Designing a nanobody against an unannotated Actinomycetota protein

The target is an unannotated protein from Actinomycetota, and the sequence used here may be just one domain of it. The site spans helices and loops, where many acidic side chains lie among a few arginines and hydrophobic patches.

Target sequence: MRVVLDTNVFVSAAIQNGASHQIVDHLIRDNSDELVICYEILSELRDVLVSRPRLRKWISLDDAELYVEMIQLRFNFVPNPTDIIPISRDSDDDFILALAQRERADYVVSGDKDLLVLQIPELSIVTPAEFVTILKRNS

Starting nanobody: QVQLQESGGGLVQPGGSLRLSCAASGFSLRLYRMRWYRQAPGEEREFVAFITSLGSFTNYADSVKGRFTISRDNGKNTLYLQMNSLKPEDTAVYFCVARDVLEGDSWGQGTQVTVSS

Computed backbone of the complex, before any changes:
């Protein structure tokens, strides 16, 4: 499976041992599924984990830097999406959809209700909990 | 928390140009995906433009595409909307919106744009 993770999924994976953590751990350990990621997402992840003082109670600065470096080194990055025809009229995260469609992803994993309500051919938009269920069914 | 202040609105003739600014305070703008919305009297808020945190991806409503340009200057902590070839249909209050990846949307107060001959 080819999967896009929204930035908040990476943040949750770094600071909590839950569904998002299981997803990122699976993608690190198992080459049968492919993460679709671009530098726009990595930059957002770095800014949240490193630059926000209230994240320190969940993750140290050193561990935040190591987590971002691990993601960067472990995965292959595709180009950031560029200007394209609008694919959402009311969605606030058009670049996630643009990335997923250009890269022919099978899944987008997000908690964003504005994305979760969309019906897009050949693309499944699921919560982290739903994706963990999908991973367990296939293992 | 996040405070956004729009400026640059005003009265302009059809075919004219305006540049809207959105200054952020209390936070770094570079952490946010940014949008412009507008609302005409008696109508619902309408999406205008979107820009990613690094500025690598932009998106526009069909009604403004080719005429409006969203940009950001993270060093000045400011978002911009360049509006060219303005039409009476562009008359609205324009809002900047910051979406936090964890905490949702913060809205500015709005700035009035009026396109009238």
């Amino acid at each position: 499976m080819r999967v896009v993770l929204d930035t908040n999924v990476f943040v949750s994976a770094a600071i909590q041992n839950g569904a998002s953590h299981q997803i990122v751990d699976h993608l690190i350990r198992d080459n049968s599924d492919e993460l679709v990621i671009c530098y726009e997402i990595l930059s957002e992840l770095r800014d949240v984990l490193v630059s926000r003082p209230r994240l320190r109670k969940w993750i140290s600065l050193d561990d935040a830097e190591l987590y971002v470096e691990m993601i960067q080194l472990r995965f292959n990055f595709v180009p950031n999406p560029t200007d394209i025809i609008p694919i959402s009229r009311d969605s606030d995260d058009d670049f996630i959809l643009a990335l997923a469609q250009r890269e022919r992803a099978d899944y987008v994993v997000s908690g964003d209700k504005d994305l979760l309500v969309l019906q897009i051919p050949e693309l499944s938009i699921v919560t982290p909990a739903e994706f963990v269920t999908i991973l367990k069914r296939n293992s | 928390q996040v405070q956004l202040q729009e400026s640059g609105g005003g009265l302009v003739q059809p075919g004219g140009s305006l540049r809207l600014s959105c200054a952020a305070s209390g936070f770094s703008l570079r952490l946010y995906r940014m949008r412009w919305y507008r609302q005409a009297p008696g109508e619902e808020r309408e999406f205008v433009a979107f820009i990613t945190s690094l500025g690598s991806f932009t998106n526009y409503a069909d009604s403004v595409k080719g005429r409006f340009t969203i940009s950001r200057d993270n060093g000045k902590n400011t978002l911009y909307l360049q509006m060219n070839s303005l039409k009476p249909e562009d008359t609205a209050v324009y809002f900047c919106v910051a979406r936090d990846v964890l905490e949702g949307d913060s809205w500015g107060q709005g700035t009035q744009v009026t396109v009238s001959s």

Residues are numbered sequentially along each chain, not by an antibody scheme. All structures and outcomes here are computed, and none has been confirmed by experiment. Each variant is built on and compared with the baseline, the best design so far, which at first is the starting nanobody.

1. Q: Do L31H and S56R hurt binding? A: Yes, they hurt predicted binding. In the baseline, L31 in CDR1 rests against target D47, while S56 in CDR2 hydrogen-bonds to target E40 and touches target N80. Arginine may be too bulky to replace that serine despite the nearby negative charge, but the variant has no reliable pose to check. The baseline stays.

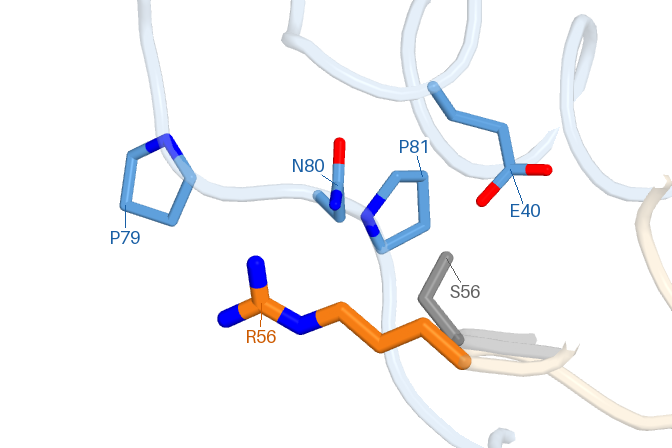
S56R laid onto the baseline pose, with the old side chain gray, the new one orange, and target E40, P79, N80 and P81 blue. Dashes in these pictures mark polar contacts in a single prediction; the description keeps to bonds found in a majority of the models.

2. Q: Do F50M and S56L strengthen or weaken the complex? A: They weaken the modelled complex greatly and are dropped. In CDR2, methionine replaces a ring lying against target F95, and the leucine side chain cannot repeat serine's hydrogen bond to target E40. Either loss could matter, though the variant's placement is uncertain.

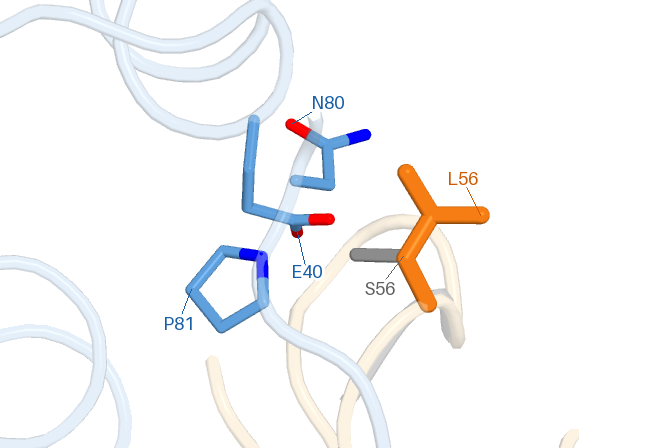
S56L laid onto the baseline pose, beside target E40, N80 and P81.

3. Q: Is it true that F50L and L102S would leave binding unaffected? A: No, predicted binding would drop sharply. F50 loses the ring that meets target F95, and L102 in CDR3 loses the hydrophobic side chain that covers target N8 and V11. Poorer packing is a plausible cause, but the new contacts cannot be established. Neither mutation is kept.

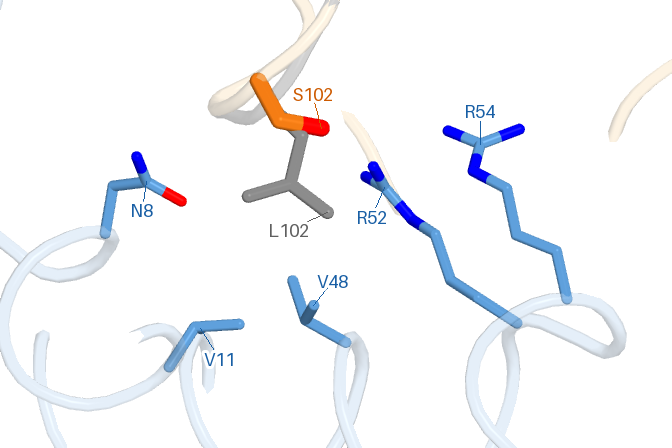
L102S with target N8, V11, V48, R52 and R54.

4. Q: Do S56G and F57Y hurt binding? A: Yes, binding is predicted to suffer, so the baseline stands. Glycine removes the hydroxyl that bonds to target E40. Tyrosine adds one to a CDR2 ring nestled among target P81, I84, D94, F95 and A98, where a polar tip may fit poorly. With no dependable pose, that remains a guess.

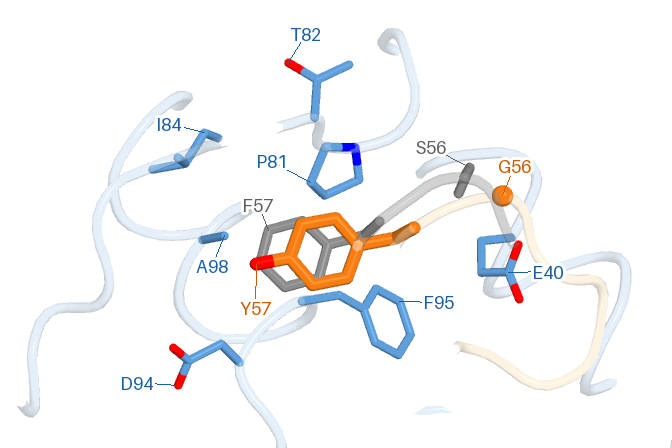
S56G and F57Y near target E40, P81, I84, D94 and F95.

5. Q: Do R35Y and F57L strengthen or weaken the complex? A: They weaken it severely in the prediction and are discarded. R35 in CDR1 forms salt bridges with target D92 and D93, which neutral tyrosine cannot do. Leucine offers less surface than F57 to the patch around target P81 and F95. Both may contribute, although how this variant sits is unresolved.

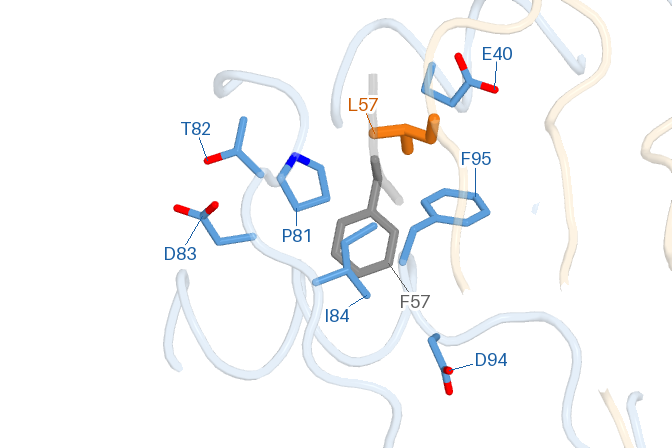
F57L among target E40, P81, I84, D94 and F95.

6. Q: Is it true that T52Y and S56K would leave binding unaffected? A: No, computed binding would fall steeply. T52 and S56, both in CDR2, hydrogen-bond to target E40, and T52 also touches target F95. Much larger side chains probably crowd this arrangement, though no trustworthy pose shows it. The baseline is unchanged.

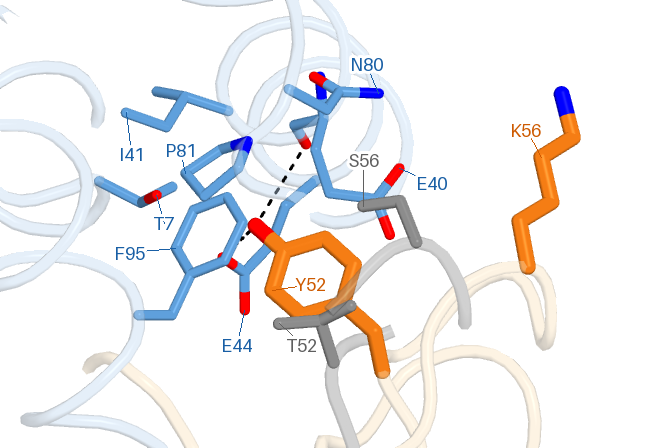
T52Y and S56K near target E40, E44, N80 and F95.

7. Q: Do F57Y and D100G hurt binding? A: Yes, they hurt predicted binding badly and are set aside. Tyrosine again alters the ring beside target F95, while glycine removes the CDR3 carboxylate that pairs with target R52. The drop is larger than in variant 4, hinting that this salt bridge matters, but D100G is not tested alone and the pose is unclear.

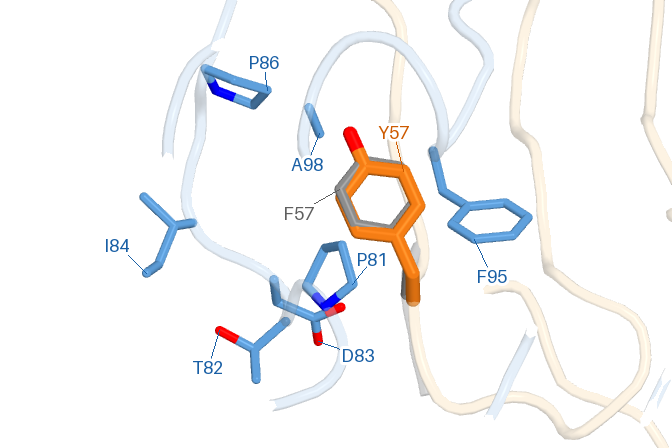
F57Y with target P81, I84, P86, F95 and A98.

8. Q: Do L31W and D105K strengthen or weaken the complex? A: They strengthen the modelled complex. Where L31 touches target D47, W31 lies against target S51 and R52, with a backbone hydrogen bond to the latter. In CDR3, D105 sits near the like-charged target D92, whereas K105 forms salt bridges with target D92 and D114. Binder R33 and R35 also switch from target D93 to D94. Broader packing and the change from repulsion to attraction probably help, though their shares cannot be separated. Both mutations enter the baseline.

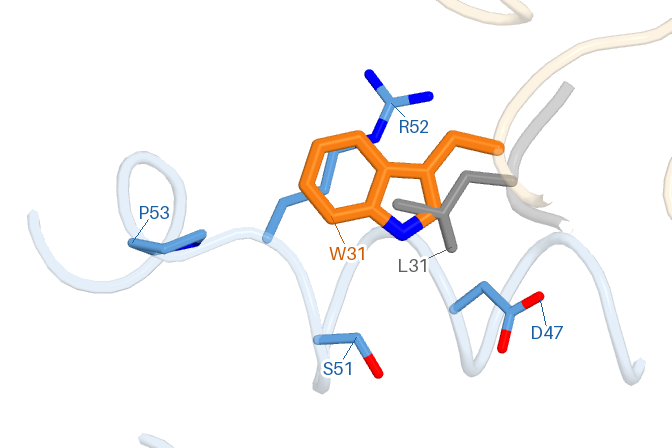
L31W beside target D47, S51, R52 and P53.

9. Q: Is it true that R30N and D100E would leave binding unaffected? A: No, binding would be expected to drop. Asparagine removes the CDR1 charge that pairs with target D47. Glutamate keeps the charge facing target R52, but its extra length may upset the geometry. No reliable pose settles the matter, and neither mutation is kept.

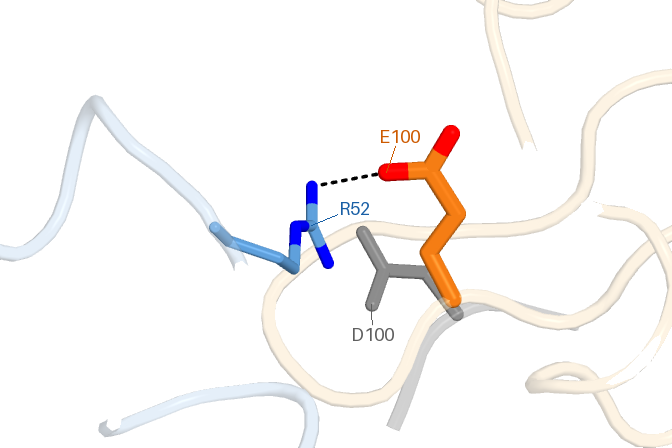
D100E with target R52.

10. Q: Do R33D and L54R hurt binding? A: Yes, the predicted loss is large. R33 in CDR1 forms salt bridges with target D6, E44 and D94, so an aspartate there would probably be repelled. In CDR2, L54R puts a long, charged side chain where leucine meets target E40 and S43. The variant cannot be placed with confidence, and the baseline stays.

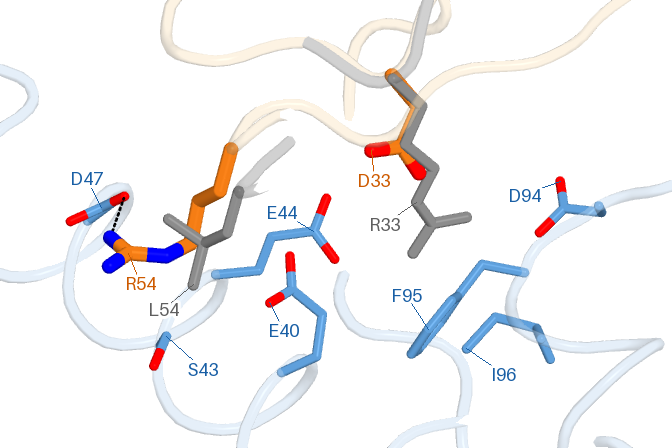
R33D and L54R near target E40, S43, E44, D94 and F95.

11. Q: Do F57M and V101L strengthen or weaken the complex? A: They are predicted to strengthen it. Flexible M57 keeps contact with target P81 and F95, exchanging target T82 and A98 for E40 and N80. In CDR3, V101 contacts target T7 and N8, whereas the longer L101 reaches target E44 and V48. Binder T52 gains a hydrogen bond to target E40 as binder S53 and L54 lose their backbone bonds to it. A better overall fit may outweigh those losses. Both mutations join the baseline.

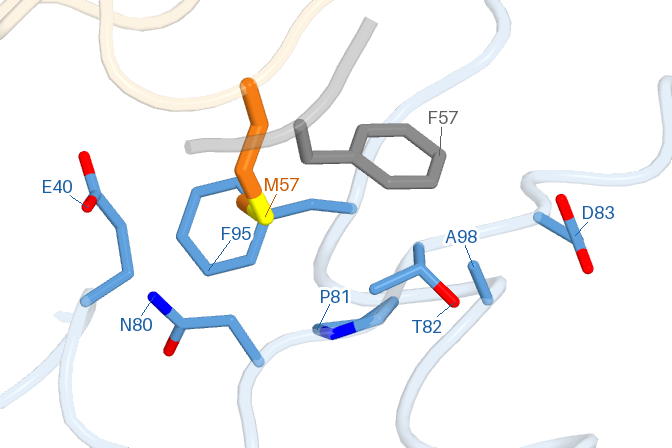
F57M among target E40, N80, P81, F95 and A98.

12. Q: Is it true that R99K and L101I would leave binding unaffected? A: No, predicted binding would rise. In CDR3, K99 keeps arginine's salt bridges to target D92, D112 and D114, with less packing. I101 retains target E44 and V48 and adds target T7, while binder F50 gains contact with target I84. The pair seems to refine shape while preserving chemistry, and both mutations are carried forward.

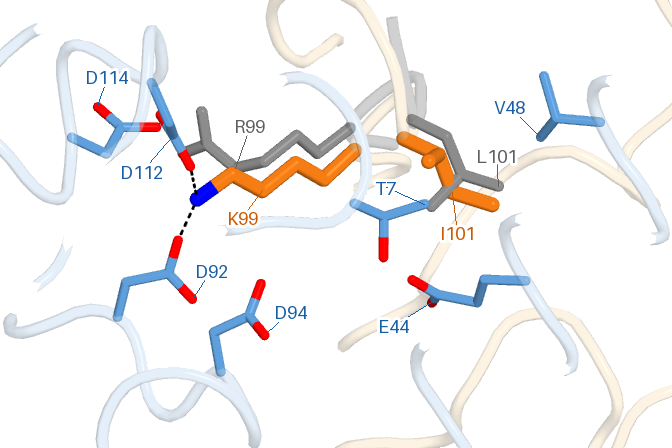
R99K and L101I with target T7, E44, V48, D92, D112 and D114.

13. Q: Do S53R and T58I hurt binding? A: Yes, computed binding declines, so these CDR2 mutations are dropped. S53 only grazes target E44, whereas R53 forms salt bridges with target E40 and D47 and a hydrogen bond to target S43. Position 58 makes no consistent contact before or after. However, binder T52 loses its bond to target E40, and binder L54 leaves target S43. The new contacts may cost more than they bring.

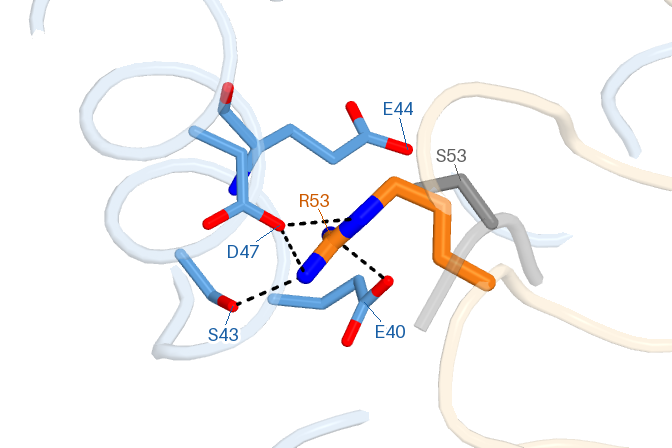
S53R beside target E40, S43, E44 and D47.

14. Q: Do K99N and D100Y strengthen or weaken the complex? A: They weaken the predicted complex greatly. Both neutralize CDR3 charges, one paired with target D92, D112 and D114, the other with target R52. Lost salt bridges are the likely cause, though the variant's own contacts are uncertain. The baseline holds.

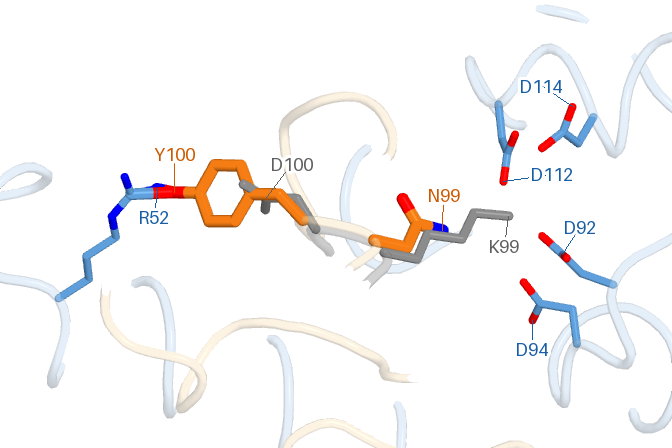
K99N and D100Y near target R52, D92, D112 and D114.

15. Q: Is it true that L54F and N59S would leave binding unaffected? A: No, modelled binding would drop sharply. F54 keeps leucine's contacts with target S43 and D47 and adds target E40 and E44. Also in CDR2, the shorter S59 still touches target I84 but lacks asparagine's hydrogen bond to its backbone, and binder M57 leaves target N80. These mixed changes do not readily explain so large a drop. Neither mutation is kept.

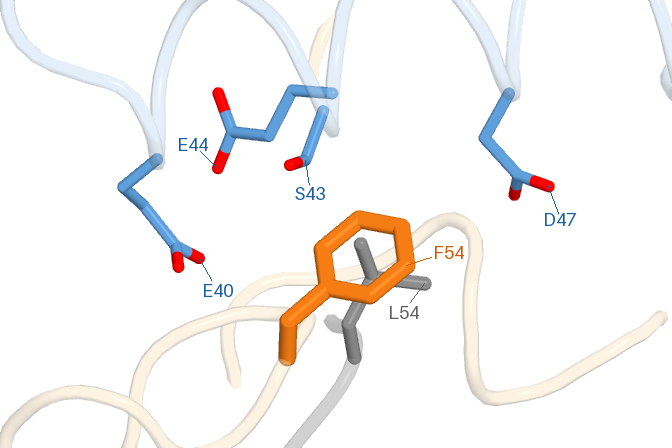
L54F with target E40, S43, E44 and D47.

16. Q: Do R30Y and L102Q hurt binding? A: Yes, they hurt predicted binding severely and are discarded. Y30 touches target D47 without arginine's salt bridge. Q102 hydrogen-bonds to target R52 but gives up leucine's packing against target N8, V11 and V48. Binder R45 also loses its salt bridge to target D90, and binder N59 its bond to target I84. New hydrogen bonds, including ones from binder R33 and S53, apparently cannot compensate.

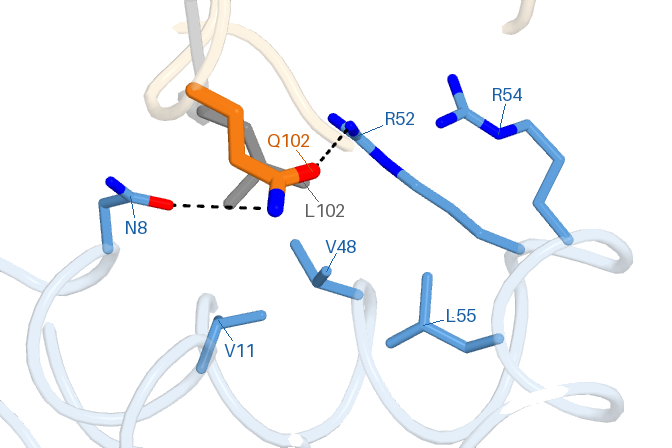
L102Q among target N8, V11, V48 and R52.

The best design overall is variant 12, which carries L31W, F57M, R99K, V101I and D105K. It is predicted to bind far better than the starting nanobody, with moderate confidence in the modelled interface.

Final nanobody: QVQLQESGGGLVQPGGSLRLSCAASGFSLRWYRMRWYRQAPGEEREFVAFITSLGSMTNYADSVKGRFTISRDNGKNTLYLQMNSLKPEDTAVYFCVAKDILEGKSWGQGTQVTVSS

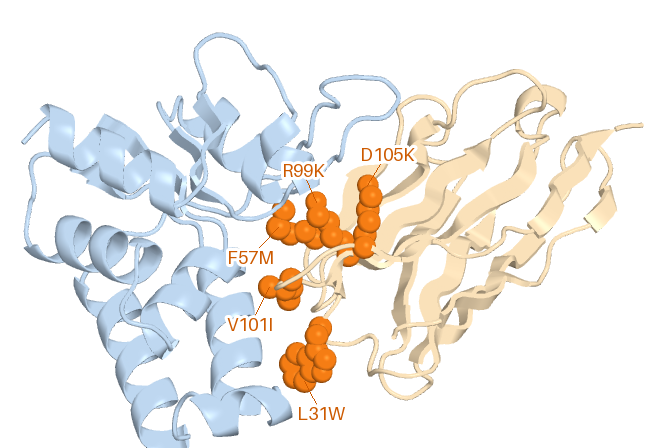
The whole final complex, with the target pale blue, the binder pale orange, and side chains that differ from the start as orange spheres.

The predictions favor a binder that meets this acidic site with well-placed positive charges. Binder R30 pairs with target D47, binder R33 with target D6, E44 and D94, and binder R35 with target D92 and D94. Framework R45 reaches target D90, while binder K99 and K105 face the acidic cluster around target D114. Negative charge suits binder positions 100 and 103, opposite target R52 and R54.

For packing, the predictions favor aromatic side chains at binder positions 31 and 50, methionine at 57, and branched aliphatic ones at 54, 101 and 102. Small hydroxyl-bearing residues at 52 and 56 suit target E40, and asparagine at 59 reaches the backbone of target I84.

They disfavor removing or reversing paired charges, enlarging binder positions 52, 53, 54 and 56 even with positive residues, and making position 102 polar. Because the mutations come in pairs, each single-position preference remains an inference.